User: The target is tRNA threonylcarbamoyladenosine biosynthesis protein TsaE.

Target sequence: MTNGAQLTLFLPDDAATNHLARQFAHHAYPGMVLLLEGGIGAGKTHFARAFIRERLGAEIDVPSPTYTLVQTYEDDAGDIWHADLYRLGHPDEVAELGLVSAFETAICLIEWPDRLGNQIPLGAIRITLRPEAEGRNAILDFGPNDELRAEIGATGT

Starting minibinder: PPRPRIRAITSRKVLARNLREQYEILRRLKREGIRVDPDLRRRIEVLLETIAEQYPDLLEDPRHRERYEYIARELQ

Co-folded model of the target and the binder:
Amino acid sequence: MTNGAQLTLFLPDDAATNHLARQFAHHAYPGMVLLLEGGIGAGKTHFARAFIRERLGAEIDVPSPTYTLVQTYEDDAGDIWHADLYRLGHPDEVAELGLVSAFETAICLIEWPDRLGNQIPLGAIRITLRPEAEGRNAILDFGPNDELRAEIGATGT
Amino acid sequence: PPRPRIRAITSRKVLARNLREQYEILRRLKREGIRVDPDLRRRIEVLLETIAEQYPDLLEDPRHRERYEYIARELQ
């Protein structure tokens, strides 16, 4: 049932974090849900910003969606939903925002995903960032996404 | 070069709650003489922009309008 396939990478600096984010962006598709875990300052928004900039091909402004909950970016290869659920008031707000439908149709980057409770889709990819020394560790749980795990693992050096 | 526009997917309830809470925080920071850091400033700016561009009817309520106007002045 578990795939047993967590991949742990040490990211010595922000450039390494950006590189990992760009690798995920390269393989992204509508229906991909990335759950970004880690405490305040762990690099979740930094990861999301690099991802979005890579998909859109531009160094655009990507502010945290702290107070709006969800911000979207149009892209011909699939719209991107960037959510920060830290300030989610009630679980009913998940449905009101249309996030469940977006999990099936868009590329979703979800900060603070525990607030989703039982609404996390089965195939979501969990990326946990934990500070370590001057960098951070990335713990990647691909769920059933064995091919993506292989792709990311092969290029993660 | 053109930049993609940020479009929020949110609700009036969420925006009103955050507007009230940021109003209260900014008033406290002003009383304590604490400057708003640039990252917090930018996040609050997106809140105000979202209200003005996507949910302007929120500002028909005088309490929301008062909070919005206070925050906008403080961020100038």
């Amino acid at each position: 049932m578990t795939n047993g396939a967590q991949l742990t990478l040490f990211l010595p600096d922000d450039a390494a974090t950006n590189h990992l984010a760009r690798q995920f962006a390269h393989h992204a598709y509508p229906g991909m849900v990335l759950l970004l875990e880690g405490g305040i300052g762990a690099g979740k928004t930094h990861f999301a910003r690099a991802f979005i900039r890579e998909r859109l091909g531009a160094e655009i402004d990507v502010p945290s969606p702290t107070y709006t909950l969800v911000q979207t970016y149009e892209d011909d290869a699939g719209d991107i939903w960037h959510a920060d659920l830290y300030r989610l008031g009630h679980p009913d707000e998940v449905a009101e925002l249309g996030l469940v439908s977006a999990f099936e149709t868009a590329i979703c980057l979800i900060e603070w995903p525990d607030r989703l409770g039982n609404q996390i889709p089965l195939g979501a990819i969990r990326i946990t960032l934990r500070p370590e020394a001057e960098g951070r560790n990335a713990i990647l749980d691909f769920g059933p996404n064995d091919e993506l795990r292989a792709e990311i693992g092969a290029t993660g050096t | 070069p053109p930049r993609p526009r940020i479009r929020a997917i949110t609700s009036r309830k969420v925006l009103a709650r955050n507007l009230r809470e940021q109003y209260e925080i900014l008033r406290r920071l002003k009383r304590e003489g604490i400057r708003v850091d640039p990252d917090l400033r930018r996040r609050i700016e997106v809140l105000l922009e979202t209200i003005a561009e996507q949910y302007p009817d929120l500002l028909e309520d005088p309490r929301h309008r008062e909070r919005y106007e206070y925050i906008a002045r403080e961020l100038q």

All structures and binding outcomes here are computed predictions, not measurements.

With this binder as the template, does R7Y plus R42N improve binding, or is it a liability?

Advisor: Neither; it's predicted to be neutral, so the template stays. On the binder's strand, Y7 keeps the backbone hydrogen bonds R7 makes with target T72. In helix 2, N42 gives up a salt bridge to target D61, but the binder's N-terminus now meets D61, perhaps compensating.

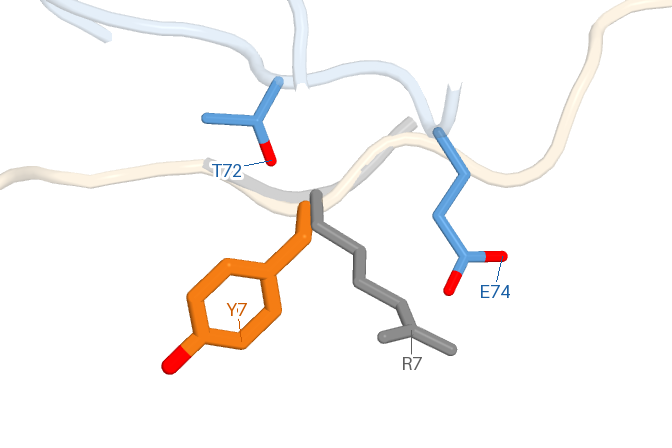
R7Y beside target T72 and E74, with the old side chain gray, the new one orange and target residues blue. Each close-up shows one of several predicted models, with close polar atoms joined by dashes; some don't hold up in repeat predictions, and the text doesn't count them.

User: Would K13R make it bind any differently?

Advisor: Yes, more strongly in the prediction. K13, in helix 1, only grazes target E93, whereas R13 rests against it and forms salt bridges with target D92, E93 and E96. Arginine's broad charged group may span this acidic patch better. This mutant becomes the template.

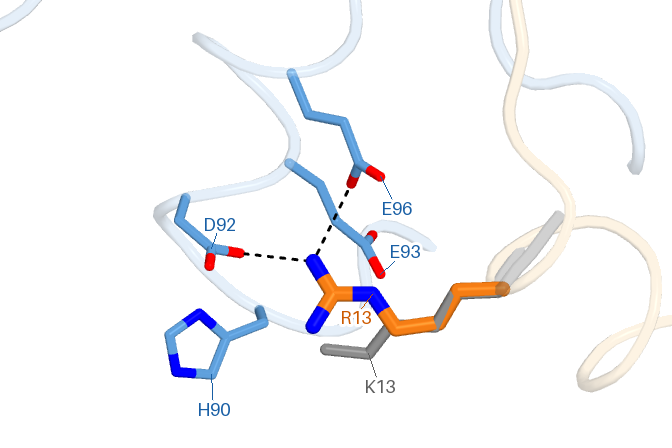
K13R with target H90, D92, E93 and E96.

User: Is binding increased, decreased or unchanged by R43D?

Advisor: Decreased, as modelled. Like R43, D43 in helix 2 lies against target S64, T66 and Y67 and hydrogen-bonds to T66. It even adds a bond to the S64 backbone, while binder S11 gains one to target E96. The contacts don't explain the drop, and R43 stays.

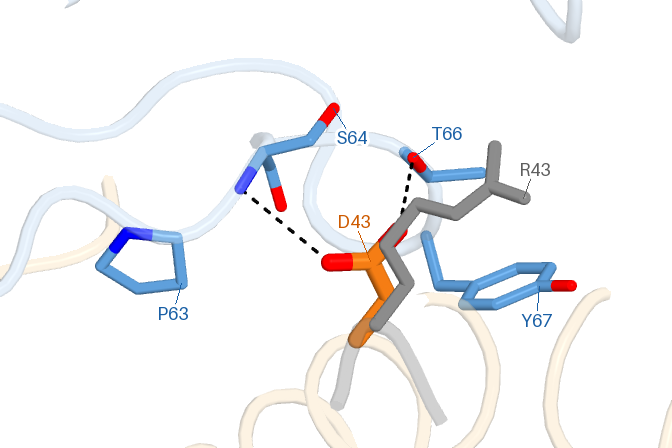
R43D with target P63, S64, T66 and Y67.

User: Would a mutant with R5A, R7E and R42V outcompete the template?

Advisor: No, it is predicted to lose badly, and it has no reliable placement on the target. In the template, loop residue R5 only skims the surface, R7 pairs with the backbone of target T72, and R42 forms a salt bridge with target D61. The shift toward negative charge may suit this acidic site poorly, but no change can be singled out.

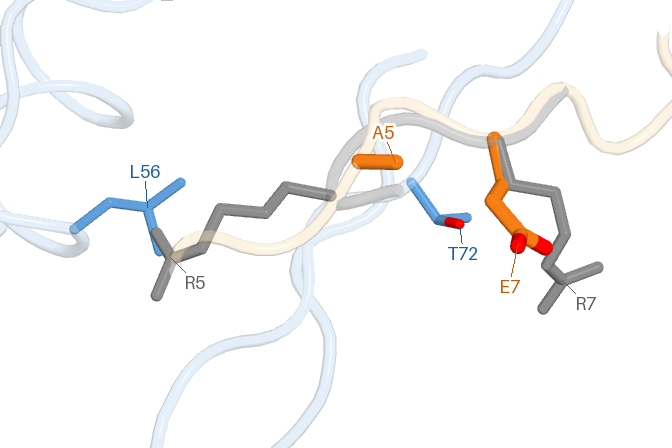
R7E and R5A with target L56 and T72.

User: Would A8I with V46Y bind weaker or stronger?

Advisor: Much weaker, most likely, with the predicted binding mode uncertain. The template's strand residue A8 sits against target T68, and V46 in helix 2 against target P63. Both replacements are larger, so crowding at either spot is plausible.

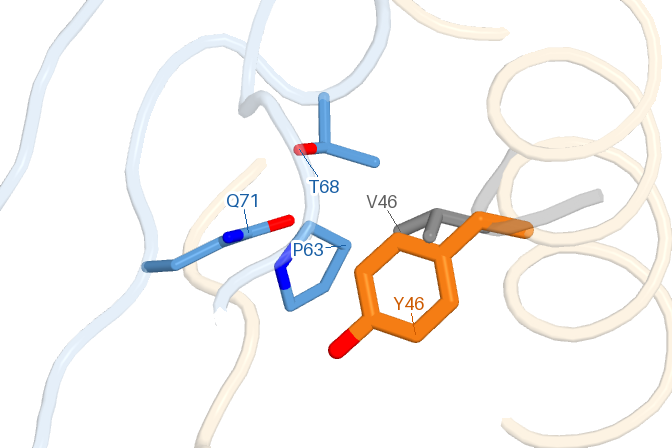
V46Y with target P63, T68 and Q71.

User: Is binding gained or reduced with R5M, A8R and N18M?

Advisor: Greatly reduced, by prediction. M5 gains backbone pairing with target E74, and binder S11 bonds to target E96. However, R8 contacts target Q71 instead of T68, and binder I9 loses its packing against target V70 and L97. In helix 1, M18 still touches target Y67 and R87 but lacks asparagine's hydrogen bonds to them. A disturbed strand or those missing bonds could be responsible.

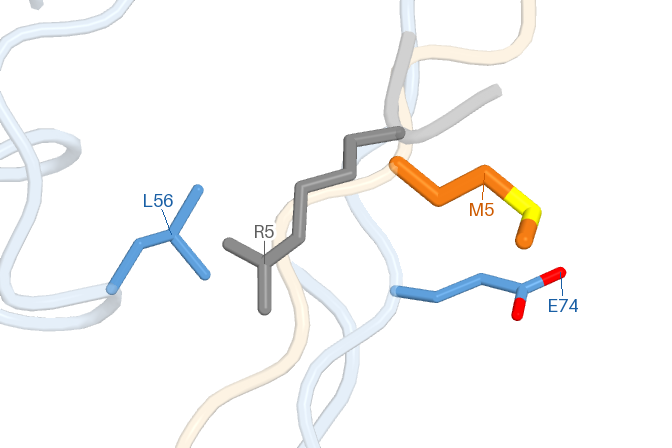
R5M with target L56 and E74.

User: Does N18D alone help, or is it a liability?

Advisor: It's a severe predicted liability, leaving no trustworthy bound structure. Binder N18 hydrogen-bonds to target R87 and the backbone of Y67. Aspartate has nearly the same shape, but it is charged and its side chain cannot donate a hydrogen bond, which suggests the amide matters here.

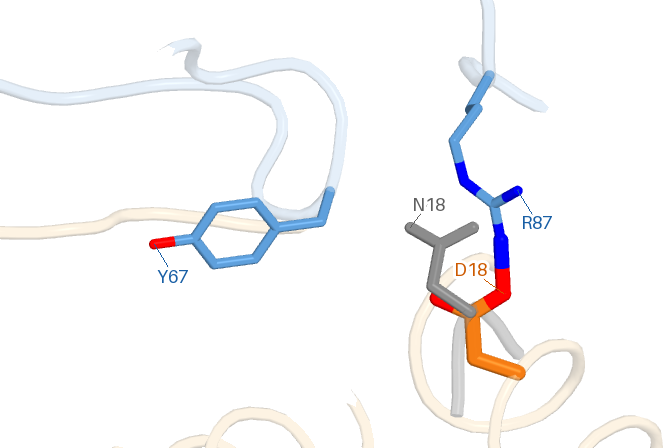
N18D with target Y67 and R87.

User: Would S11T with Q22A bind any differently from the template?

Advisor: Yes, the computed binding is much stronger. Loop residue T11 leans on target E96, as serine does. In helix 1, A22 gives up glutamine's hydrogen bond and packing with target Y67, and binder N18 loses its bond to target R87. These contacts don't account for the gain. Alanine may favor the helix, or threonine may stiffen the loop, but their effects aren't separated. Both changes enter the template.

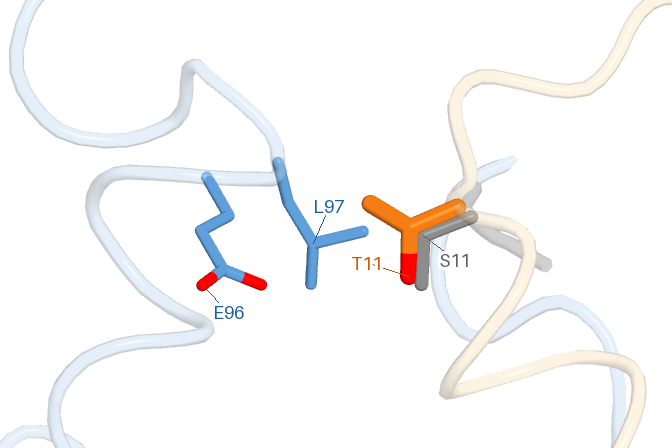
S11T with target E96 and L97.

User: How would you classify the effect of N18Y on binding?

Advisor: Decreased, in the prediction. Y18 spreads across target Y67, T68, L69 and R87 but loses the hydrogen bond to the Y67 backbone. Binder L40 also leaves Y67, and binder R13 loses its salt bridge to target D92. Broader contact apparently cannot replace a well-placed amide.

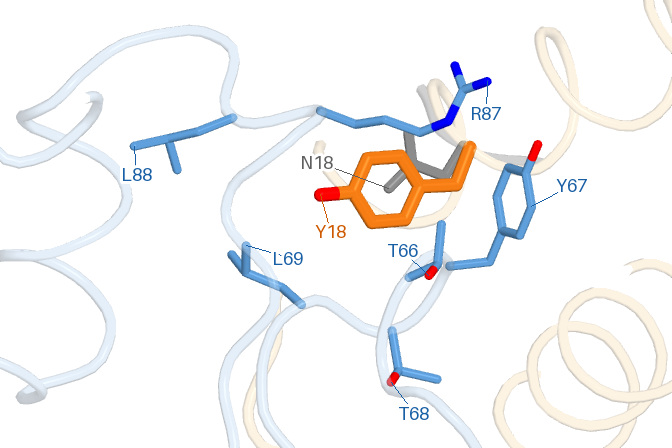
N18Y among target T66, Y67, T68, L69, R87 and L88.

User: Would the I44V mutant outcompete the template?

Advisor: Plausibly not; they are modelled as evenly matched. Either side chain reaches target Y67 from helix 2, and binder A22 now touches that residue too. Isoleucine's extra carbon seems dispensable, though the template keeps I44.

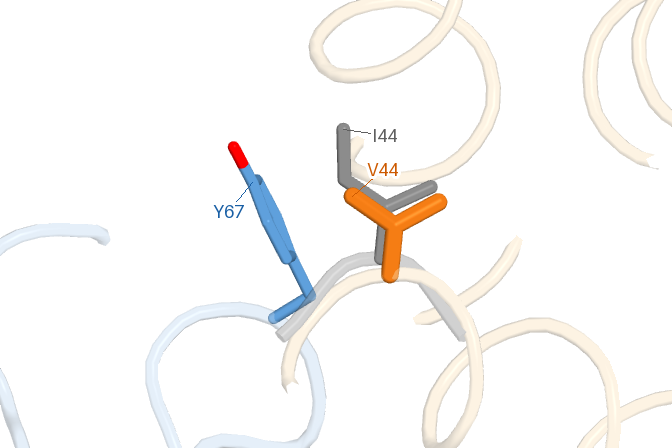
I44V beside target Y67.

User: Would E21V with R42V bind weaker or stronger?

Advisor: Far weaker is the expectation, and the mutant cannot be placed with confidence. In the template, E21 in helix 1 forms a salt bridge with target R87, as R42 does with target D61. Valine can supply neither. Since the earlier mutant carrying R42N holds level, suspicion leans toward E21V, though it isn't tested alone.

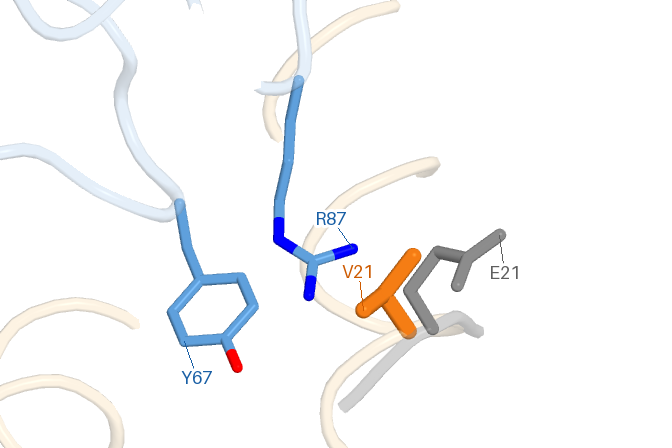
E21V laid onto the template's pose, with target Y67 and R87.

User: Is binding gained or reduced with I9A, R27E and R43E?

Advisor: Gained, as computed. A9 keeps the strand's backbone bond to target V70 and its packing with V70 and W81, losing touch with target T72. Position 27 in helix 1 has no lasting target contact either way. E43 preserves arginine's contacts with target S64, T66 and Y67, so negative charge alone is unlikely to explain the R43D result. The contacts reveal no clear source for the gain, and all three changes join the template.

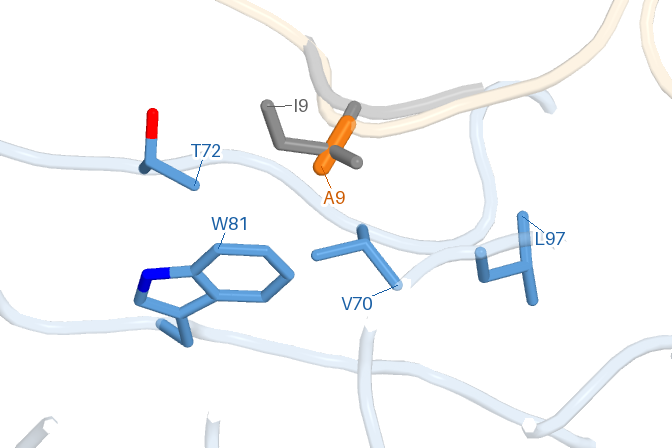
I9A with target V70, T72, W81 and L97.

User: Do E21L, R42K and I44E improve binding, or are they a liability?

Advisor: They're a predicted liability. K42 keeps the salt bridge to target D61, but L21 merely rests against target R87, without pairing charges. E44 hardly reaches target Y67, and binder I25 loses its contact there. Either the lost salt bridge or the thinner nonpolar cover on Y67 could be the cost.

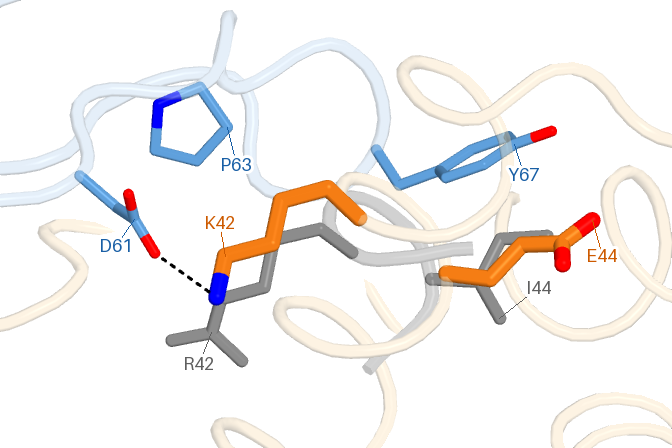
R42K and I44E with target D61, P63 and Y67.

User: Would P4V with A8F make any difference?

Advisor: Yes, it is expected to bind far more weakly. Loop residue V4 keeps proline's contact with target I60 and adds L56. F8, however, scarcely meets target T68, where alanine nestles. Binder A9 loses its backbone bond to target V70, while binder I6 and I25 leave target P63 and Y67, respectively. The ring may pry the strand away, consistent with the other mutants that enlarge position 8.

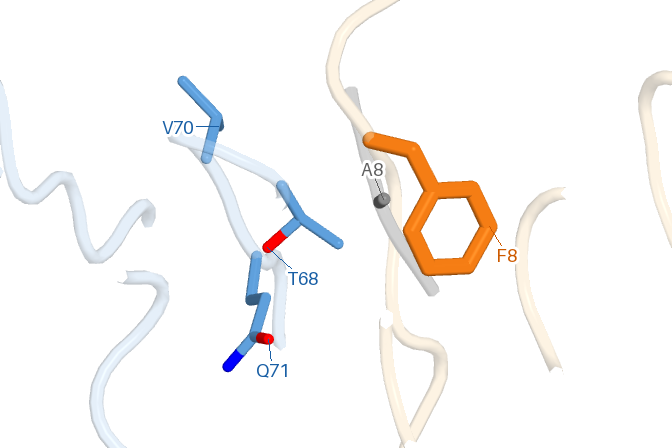
A8F with target T68, V70 and Q71.

User: Is binding increased, decreased or unchanged with T10Q and E21D?

Advisor: Sharply decreased, as modelled. Loop residue Q10 touches target T68 but loses threonine's hydrogen bond to its backbone. D21 keeps the salt bridge with target R87. Binder E43 and T50 lose packing with target Y67 and T68, respectively, and new salt bridges from binder R5 and R7 to target E74 don't rescue the mutant. The longer glutamine or shorter aspartate may shift how the binder sits.

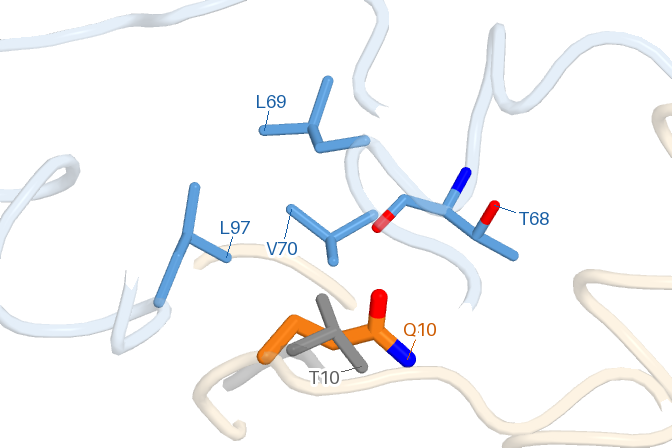
T10Q with target T68, L69, V70 and L97.

User: Would a mutant with A22L, E43R and I44E outcompete the template?

Advisor: No, the prediction is that it would lose. L22 touches target Y67 as A22 does, and R43 matches the contacts of E43. E44 again withdraws from Y67, along with binder I25. That repeated pattern suggests a charge at position 44 is unwelcome, although I44E never appears alone.

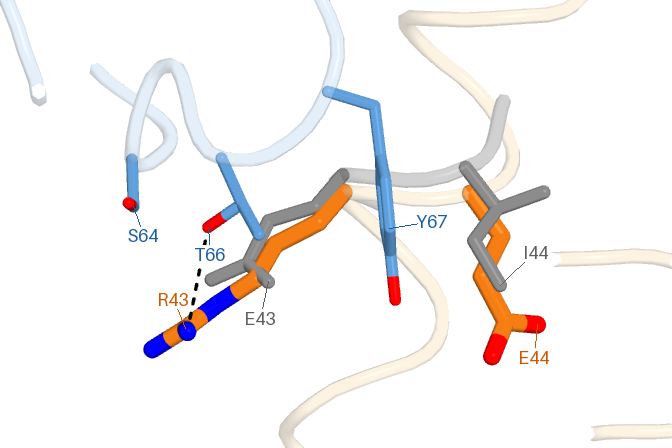
E43R and I44E with target S64, T66 and Y67.

User: Would L47K bind weaker or stronger?

Advisor: Much weaker, most likely; the prediction settles on no dependable complex. L47 in helix 2 lies against target Y67, and lysine would probably bring a charge into the nonpolar surroundings of that ring.

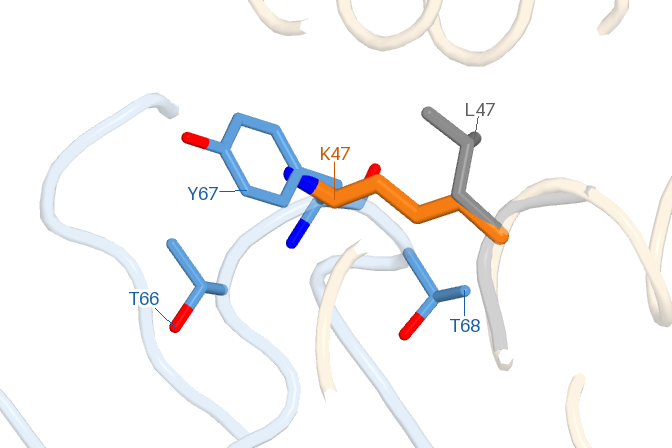
L47K laid onto the template's pose, with target T66, Y67 and T68.

User: Is binding gained or reduced with R13K?

Advisor: Neither; predicted binding is about unchanged. K13 loses the salt bridges to target E93 and E96 and only brushes E93, so the contacts don't explain the tie. Arginine's earlier advantage may depend on the surrounding sequence. The template keeps R13.

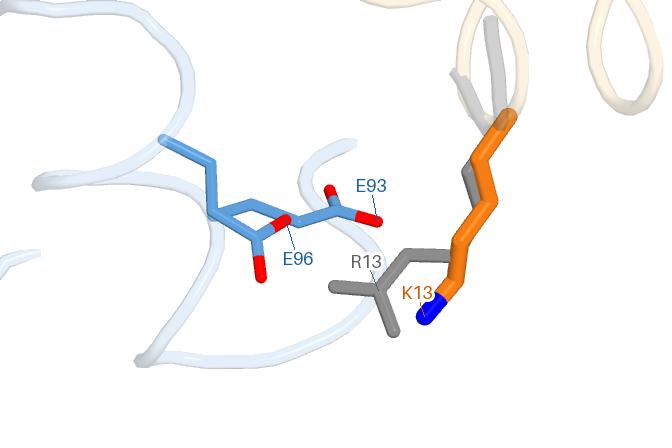
R13K with target E93 and E96.

User: Is A9W an improvement or a liability?

Advisor: A liability, by prediction. W9 keeps alanine's contacts with target V70 and W81, and adds packing against target L97 and a hydrogen bond to its backbone. Binder T50, though, comes away from target T68. Fitting the large ring may compromise the fit elsewhere.

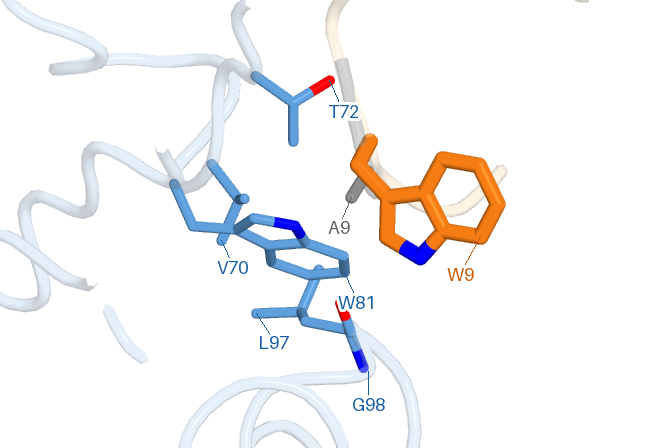
A9W with target V70, T72, W81, L97 and G98.

User: Which design is best overall, and what does this target want from a binder?

Advisor: The best carries I9A, S11T, K13R, Q22A, R27E and R43E, and is predicted to bind far better than the start, with a confidently modelled interface.

Its sequence is: PPRPRIRAATTRRVLARNLREAYEILERLKREGIRVDPDLRREIEVLLETIAEQYPDLLEDPRHRERYEYIARELQ

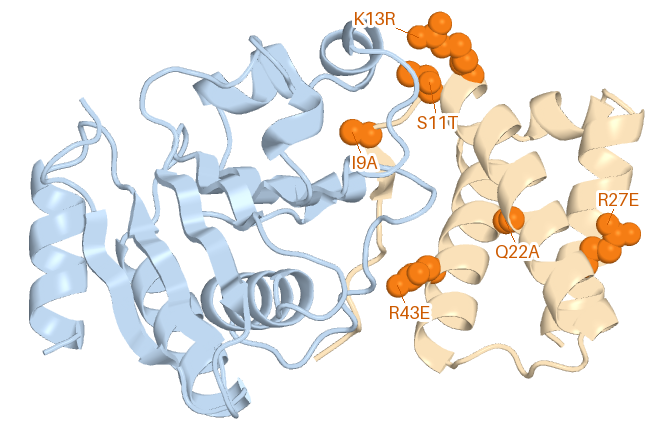
The final complex, with the target pale blue, the binder pale orange and side chains that differ from the start as orange spheres.

The predictions favor a binder strand whose backbone pairs with target T72 and V70 through positions 7 and 9. Small side chains suit positions 8 and 9: every mutant enlarging A8 fares badly, though always alongside other changes, and tryptophan at 9 loses to alanine. Next door, T10 supplies a hydrogen bond to the backbone of target T68.

Around target Y67, they favor nonpolar binder residues, namely A22, I25, L40, L47 and isoleucine or valine at 44, with the amide of N18 bonding to the tyrosine's backbone. Binder position 43 accommodates long glutamate or arginine side chains, while aspartate does worse than arginine.

The favored design also matches charges, pairing binder E21 with target R87, binder R42 with target D61, and binder R13 and R17 with the acidic patch around target E93, although the bridges from 13 and 42 are sometimes dispensable. The predictions argue against replacing N18, putting charge at 47 or probably 44, and adding bulk simply to touch more of the target.